Q: What is the target, and where does the binder sit?

A: It is an ArsR family DNA-binding transcriptional regulator from Actinomycetes. The binder, a nanobody, is modelled against helices and adjoining loops that mix leucines and alanines with charged residues.

Q: Here is the target: MTQHTATRDTAPGAPGPEASGAARCPADGTVPGQDGQDGQEVAELSPAVHAFLKALASPARQRVMLLFARGAELTVGQVAEATGLAQPRASEQLAELRRGGILTSRKDGKTVLHRADKRASAAALAELQAYLQHCC

And the starting nanobody: QVQLVESGGGVVQPGRSLRLSCAASGFISDVLLMGWYRQAPGKQRELVASIIVLVNDINYADSVKGRFTISRDNSKNTMYLQMNSLKPEDTAVYYCATFILRGRTYPRYWGQGTQVTVSS

Predicted complex (target, then binder):
């Protein structure tokens, strides 16, 4: 089933890497040693994609993400108040979302504001999609 | 300017129900979150229930799950909290609040509160 549902872009401007062809997922029975020379190592998910997936894997963090719709910027305290989390727990959830590339932060005076990081999220999602298309 | 007015509080016996209302007036566009909070004597204000409006995602404090239901009537700019099976520990002043998106900030507007007392 397939497909290619287009999401949007891909790497902009730069010509993409030359996609060279069909990759095989481990589940197709290919043994690594037969073509493990080099450049052909079976890809692991990068640390960035791993962190992205870990950050998304929690329903509580998914609910926190919803607060950042439409370009909203929030402090830890506003997140804690909106979610009912104690402030240290809200801070931990926000830190995990930052490590996963889903949120970024900036300082505004003495205040730290969090917001969605669309570039890092798109990059992680594109990398995950390429991994799945290459291996599966 | 947003004004929120709560109503529906009162004194009831344990096991009974109350329905709180929060009417919003003023310039009310781009509401991100609407919620009910409560503050018992000597305690900090805590979230009771909230709606993230854009996606209608509803969240409840663990202490009220299964007993309380938040809802809203968009045509009247009114939010409700149906409180069933009330317990003495639900005694508190209940506040409604809205978080409204203005540019990239979330100013918060609070009502003046309505007292709920659950006692034998």
């Amino acid at each position: 089933m397939t497909q290619h549902t287009a999401t949007r872009d891909t790497a902009p401007g730069a010509p993409g890497p030359e996609a060279s062809g069909a990759a095989r997922c481990p589940a197709d029975g290919t043994v690594p040693g037969q073509d493990g020379q080099d450049g052909q190592e079976v890809a692991e998910l990068s640390p960035a994609v791993h962190a992205f997936l870990k950050a998304l894997a929690s329903p509580a963090r998914q609910r926190v993400m919803l607060l950042f719709a439409r370009g909203a910027e929030l402090t830890v305290g506003q997140v804690a108040e909106a979610t009912g989390l104690a402030q240290p727990r809200a801070s931990e959830q926000l830190a995990e979302l930052r490590r996963g590339g889903i949120l970024t932060s900036r300082k505004d005076g003495k205040t730290v504001l969090h917001r969605a990081d669309k570039r890092a999220s798109a990059a992680a999602l594109a990398e995950l999609q390429a991994y799945l298309q290459h291996c599966c | 300017q947003v004004q929120l007015v709560e109503s529906g509080g009162g004194v009831v016996q344990p096991g009974r129900s109350l329905r709180l209302s929060c009417a919003a007036s003023g310039f009310i566009s781009d509401v991100l979150l609407m919620g009910w909070y409560r503050q018992a004597p000597g305690k900090q204000r805590e979230l009771v229930a909230s709606i993230i409006v854009l996606v209608n995602d509803i969240n409840y404090a663990d202490s009220v799950k299964g007993r309380f239901t938040i809802s809203r009537d968009n045509s009247k700019n009114t939010m409700y909290l149906q409180m069933n099976s009330l317990k003495p520990e639900d005694t508190a002043v209940y506040y409604c609040a809205t978080f409204i998106l203005r540019g990239r900030t979330y100013p918060r507007y609070w009502g003046q509160g309505t007292q709920v007392t659950v006692s034998s």

How are its mutants judged?

A: Every structure and outcome here is computed rather than measured, with each effect found by comparing predicted interfaces. Each mutant is made from, and compared with, the best design so far, called the baseline. Numbering runs sequentially along each chain and follows no antibody scheme.

Q: What does isoleucine in place of Phe99, in CDR3, do?

A: The mutant ranks worse. Phe99 rests against the target's Glu81 and Ala82, and with isoleucine the nanobody has no reliable placement. A smaller, branched side chain may cover that helix less well than a flat ring.

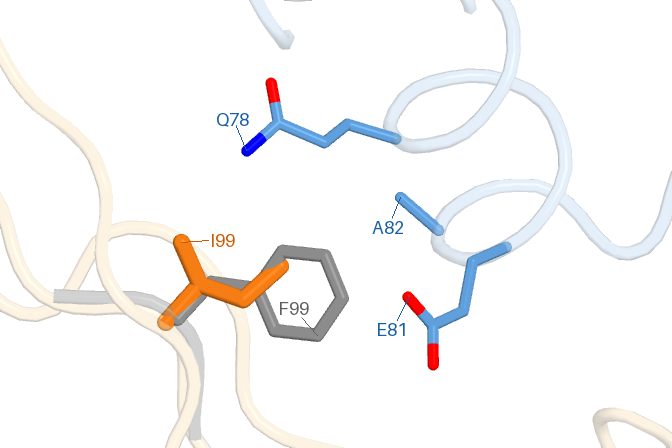
Isoleucine (orange) in place of Phe99 (gray), overlaid on the baseline pose, with target Gln78, Glu81 and Ala82 in blue. Dashes in these pictures mark polar contacts in a single prediction; a bond that most other predictions lack is treated as absent in the text.

Q: And phenylalanine in place of Tyr106, also in CDR3?

A: It ranks about the same, so the baseline stays. Tyr106 hydrogen-bonds to the backbone of target Leu67 and lies against Ala72 and Leu74. Phenylalanine loses that bond and meets Leu74 and Gln78, suggesting that the hydroxyl is dispensable.

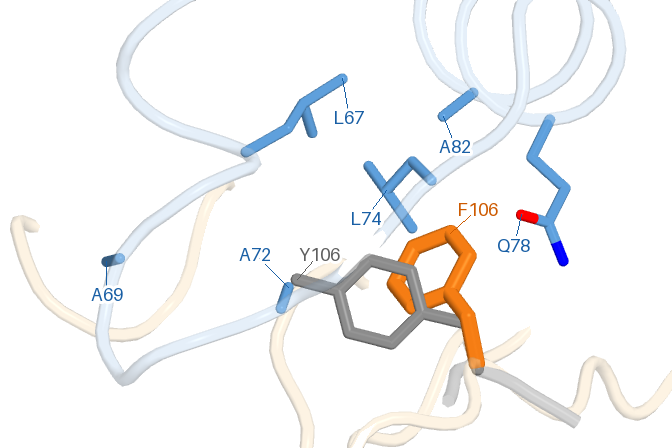
Phenylalanine in place of Tyr106, with target Leu67, Ala72, Leu74 and Gln78.

Q: What about methionine in place of Tyr106?

A: This is a better predicted binder and becomes the baseline. Of tyrosine's contacts, methionine keeps only the one with target Leu74. A flexible, nonpolar chain may fit that leucine more comfortably, though the contacts alone don't explain the gain.

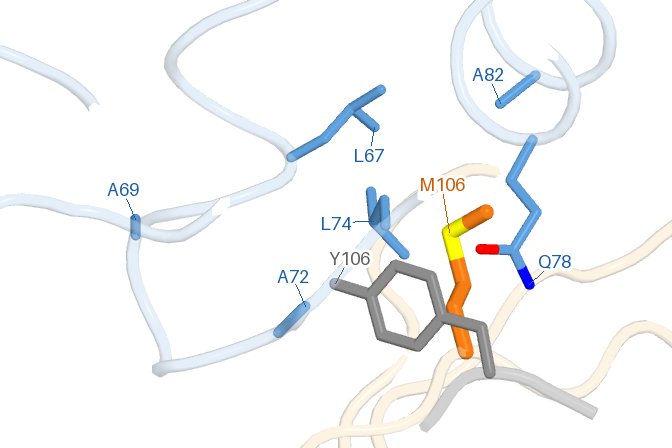
Methionine in place of Tyr106, with target Leu67, Ala72 and Leu74.

Q: How does tryptophan in place of Leu32, in CDR1, fare?

A: It ranks far worse. Leu32 only grazes target Leu67, yet tryptophan leaves the complex without a convincing arrangement. There may be too little room for its double ring.

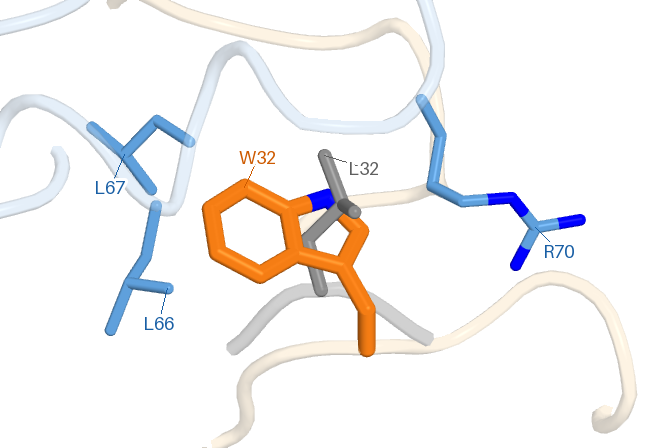
Tryptophan in place of Leu32, overlaid on the baseline pose, with target Leu66, Leu67 and Arg70.

Q: And tyrosine in place of Arg108, in CDR3?

A: That gives a far poorer predicted binder. Arg108 lies along target Glu81 and forms a salt bridge with it, while the mutant's docking is uncertain. The charge is lost, but the trouble could instead be fitting a rigid ring beside the glutamate.

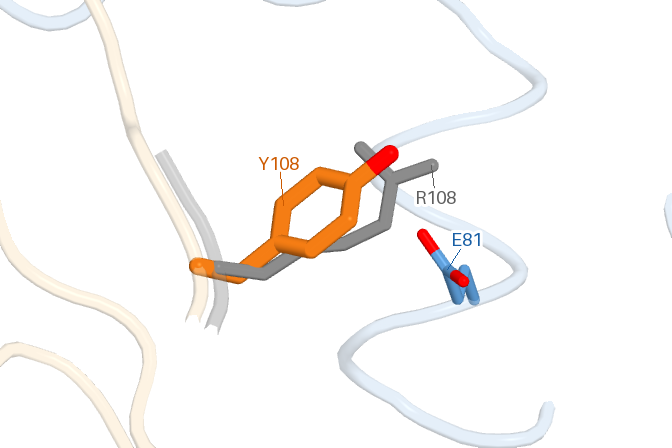
Tyrosine in place of Arg108, overlaid on the baseline pose, with target Glu81.

Q: What happens with tyrosine in place of Asp57, in CDR2?

A: The mutant ranks far worse. Asp57 sits against target Arg63 in a salt bridge, and no dependable pose emerges with tyrosine. Lost charge pairing, added bulk or both could be responsible.

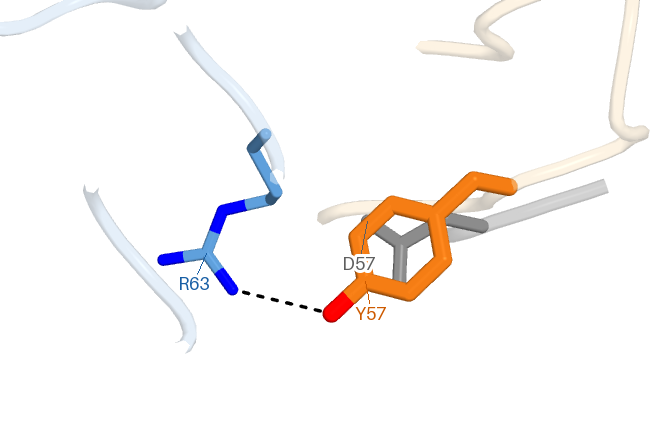
Tyrosine in place of Asp57, with target Arg63.

Q: And lysine in place of Leu101, in CDR3?

A: It is a much poorer predicted binder. Leu101 leans on Arg70 and Ala72 in the target's loop, whereas the mutant cannot be placed with confidence. Lysine plausibly spoils that packing by bringing a positive charge near the arginine.

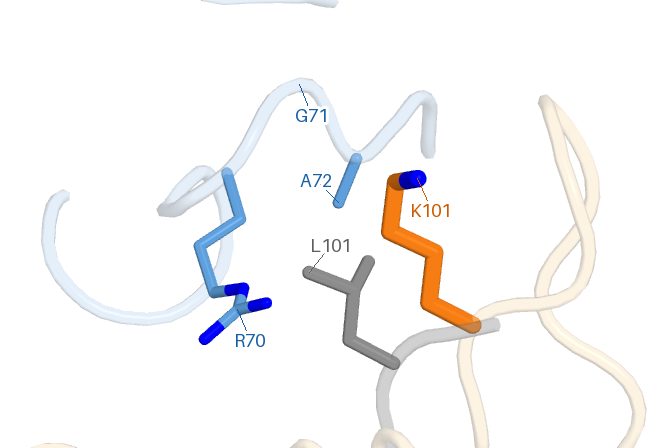
Lysine in place of Leu101, with target Arg70, Gly71 and Ala72.

Q: What of asparagine in place of Leu33, in CDR1?

A: This ranks far worse. Leu33 contacts target Ala82, and with asparagine the binding geometry is unclear. A polar amide is probably a poor partner for alanine's methyl group.

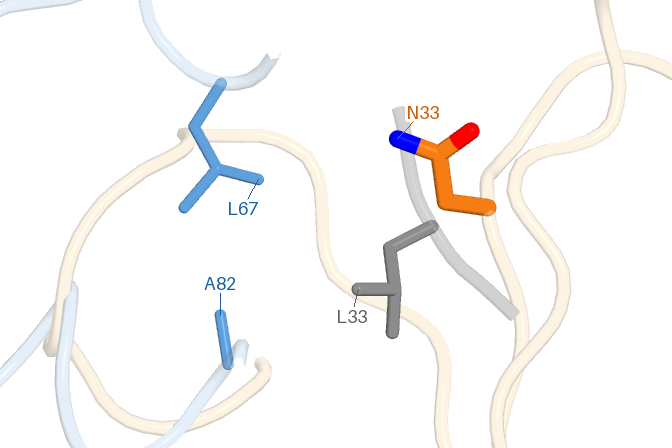
Asparagine in place of Leu33, overlaid on the baseline pose, with target Leu67 and Ala82.

Q: How about tryptophan in place of Arg104, in CDR3?

A: The result is a far poorer predicted binder. Arg104 holds target Glu73 through packing, a salt bridge and a backbone-to-backbone hydrogen bond, though it lies near the like charge of target Arg115. Tryptophan yields no trustworthy pose, perhaps because its bulk disturbs the backbone pairing.

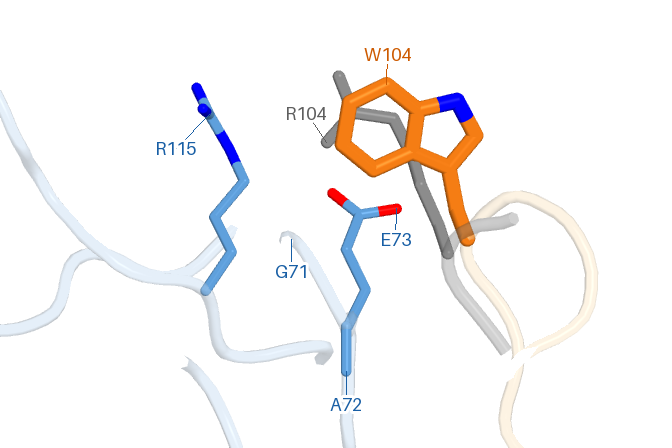
Tryptophan in place of Arg104, with target Glu73 and Arg115.

Q: And threonine in place of Asp30, in CDR1?

A: It ranks worse. Asp30 forms a salt bridge with target Arg70, which neutral threonine scarcely reaches. The negative charge appears useful here.

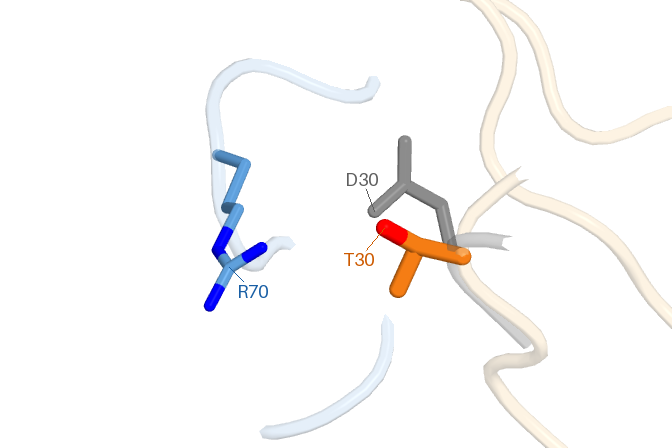
Threonine in place of Asp30, with target Arg70.

Q: What does isoleucine in place of Arg104 do?

A: The ranking hardly moves, and arginine stays. Isoleucine keeps the backbone bond and packing with target Glu73, dropping both the salt bridge and the like charge near target Arg115. Elsewhere, binder Leu32 gains contact with target Leu67, and binder Ile52 loses target Arg63. The backbone bond seems to matter more than the charge.

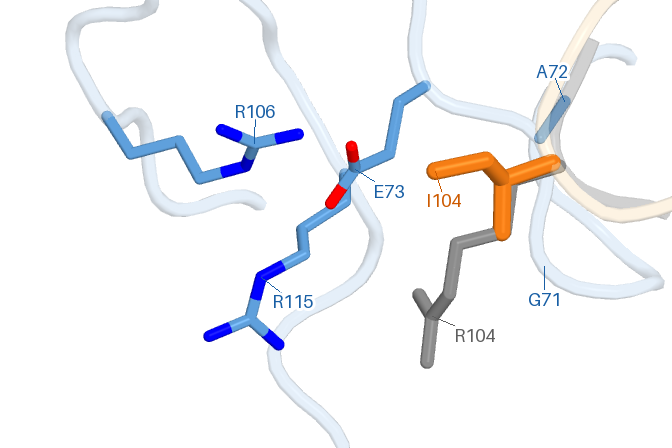
Isoleucine in place of Arg104, with target Glu73 and Arg115.

Q: And glutamate in place of Val55, in CDR2?

A: It is a poorer predicted binder. Val55 just brushes target Leu66, while glutamate packs against it, and binder Asn59 gains a hydrogen bond to the backbone of target Thr83. The cost of putting a charge against leucine may outweigh those added contacts.

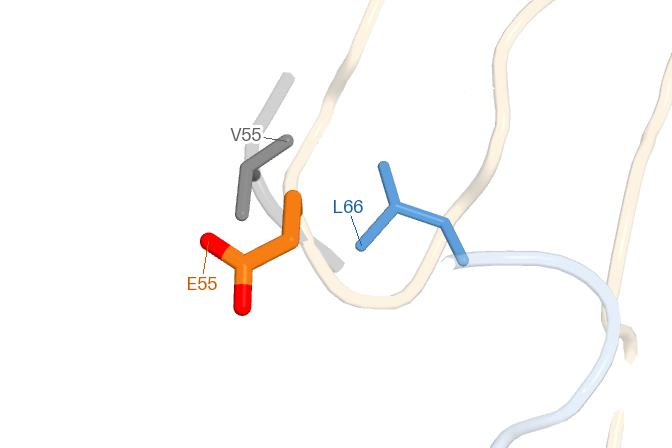
Glutamate in place of Val55, with target Leu66.

Q: What about tyrosine in place of Leu54, in CDR2?

A: This mutant ranks far better and is the new baseline. Leu54 only skims target Leu66 and Ala69. Tyrosine presses against both and hydrogen-bonds to the Leu66 backbone. Binder Asp57 also gains contact with Leu66, while binder Ile52 loses target Arg63. Tyrosine likely suits a patch that offers nonpolar side chains beside an accessible backbone.

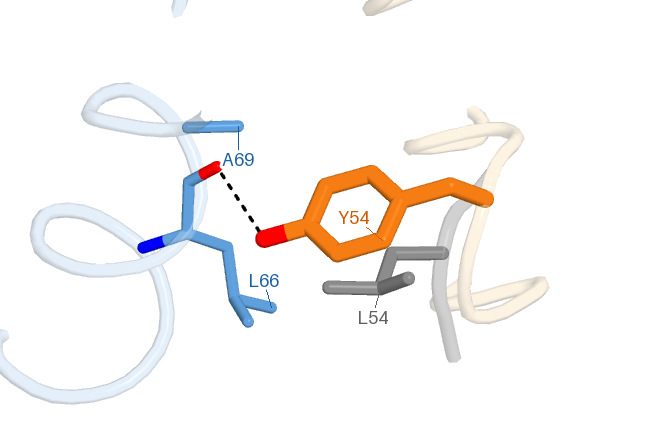
Tyrosine in place of Leu54, with target Leu66 and Ala69.

Q: And valine in place of Tyr54?

A: It ranks far worse, so tyrosine stays. The hydrogen bond and packing disappear, valine makes no consistent target contact, and binder Asp57 loses target Leu66. Valine is presumably too short to span the gap.

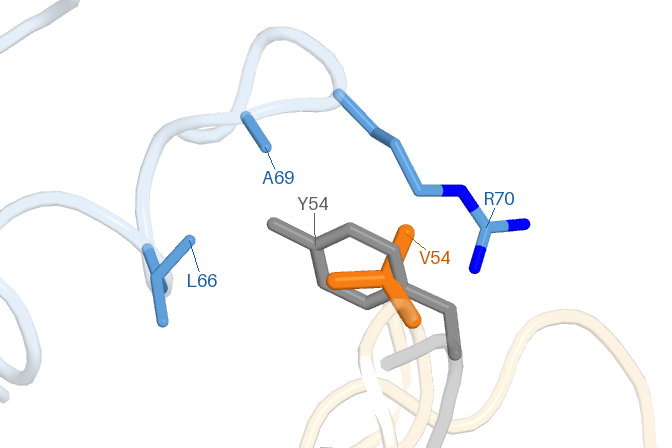
Valine in place of Tyr54, with target Leu66, Ala69 and Arg70.

Q: How does lysine in place of Arg104 fare?

A: It ranks about level with the baseline and is not kept. The salt bridge to target Glu73 goes, but the packing and backbone bond remain. As with isoleucine, the bridge looks optional.

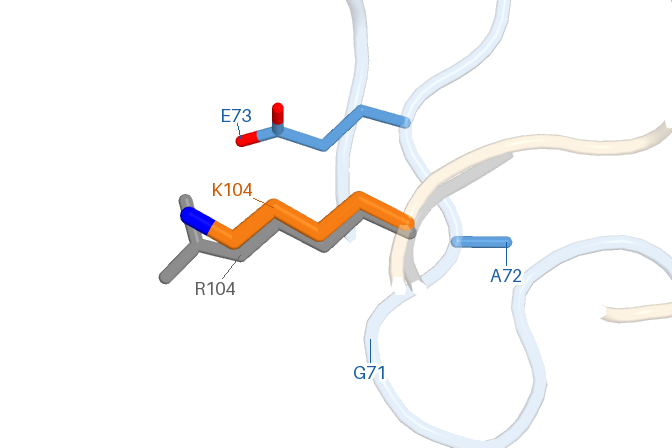
Lysine in place of Arg104, with target Gly71, Ala72 and Glu73.

Q: And alanine in place of Arg108?

A: That makes a better predicted binder, which becomes the baseline. Alanine gives up the salt bridge and nearly all contact with target Glu81, while the binder's framework Trp110 gains a hydrogen bond to that glutamate. Binder Leu33 loses target Ala82, binder Leu47 loses target Gly84, and binder Tyr37 loses its bond to the Glu81 backbone. A small side chain may let the interface resettle in a way that tyrosine's ring does not.

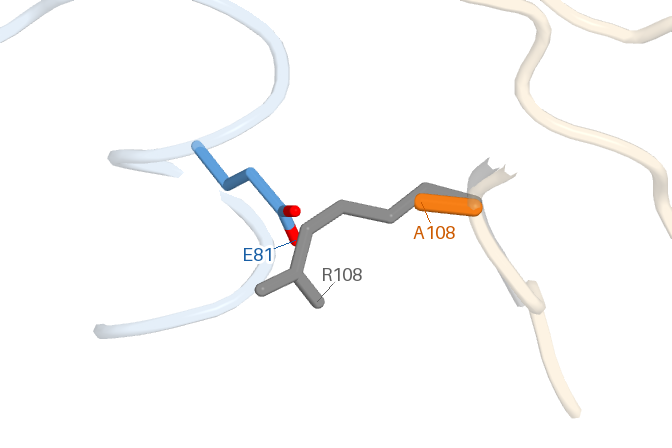
Alanine in place of Arg108, with the earlier binder overlaid on the new pose beside target Glu81.

Q: What happens with leucine in place of Asn59, in CDR2?

A: The ranking is essentially unchanged, so asparagine stays. Either residue lies against target Arg63. Binder Ser50 and Asp57 gain hydrogen bonds with that arginine, and the contacts don't explain why these bring no benefit.

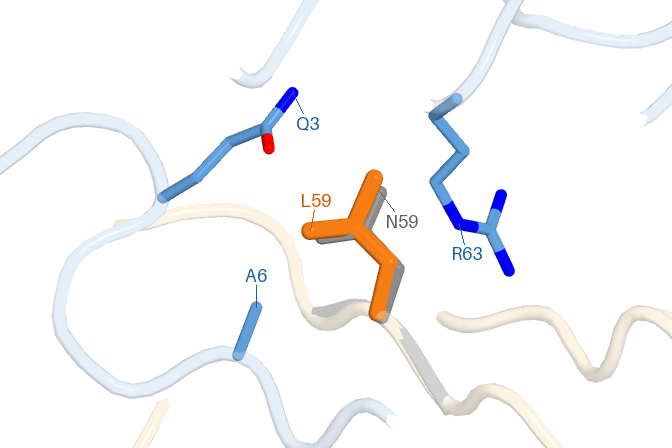
Leucine in place of Asn59, with the earlier binder overlaid on the new pose and target Gln3, Ala6 and Arg63.

Q: Which design ranks best overall?

A: The one with methionine in place of Tyr106, tyrosine in place of Leu54 and alanine in place of Arg108. It ranks far better than the start, and its interface is predicted with confidence.

Its sequence is: QVQLVESGGGVVQPGRSLRLSCAASGFISDVLLMGWYRQAPGKQRELVASIIVYVNDINYADSVKGRFTISRDNSKNTMYLQMNSLKPEDTAVYYCATFILRGRTMPAYWGQGTQVTVSS

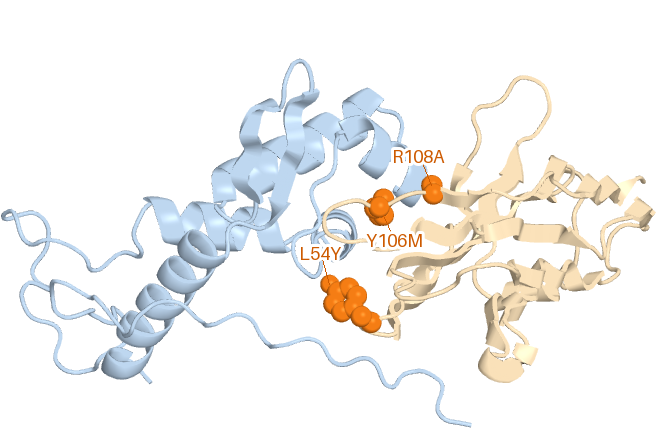
The whole final complex, with the target pale blue, the binder pale orange and side chains that differ from the start as orange spheres.

Q: What does this target want from a binder?

A: The predictions favor covering its nonpolar patches and bonding to nearby backbone. Binder Tyr54 does both at target Leu66, supported by binder Ile52, Val55 and Asp57. In CDR3, they favor Phe99's ring over target Glu81 and Ala82, flexible Met106 on target Leu74, and a backbone bond from position 104 to target Glu73, which arginine, lysine or isoleucine can supply. They also favor binder Asp30's negative charge opposite target Arg70, and a small residue at binder position 108, with Trp110 bonding to target Glu81.

On the binder, they disfavor tryptophan at 32 or 104, tyrosine at 57 or 108, and smaller aliphatic side chains at 54 or 99. Polar or charged residues where Leu33, Val55 and Leu101 sit also fare poorly, so the predictions favor keeping those positions nonpolar.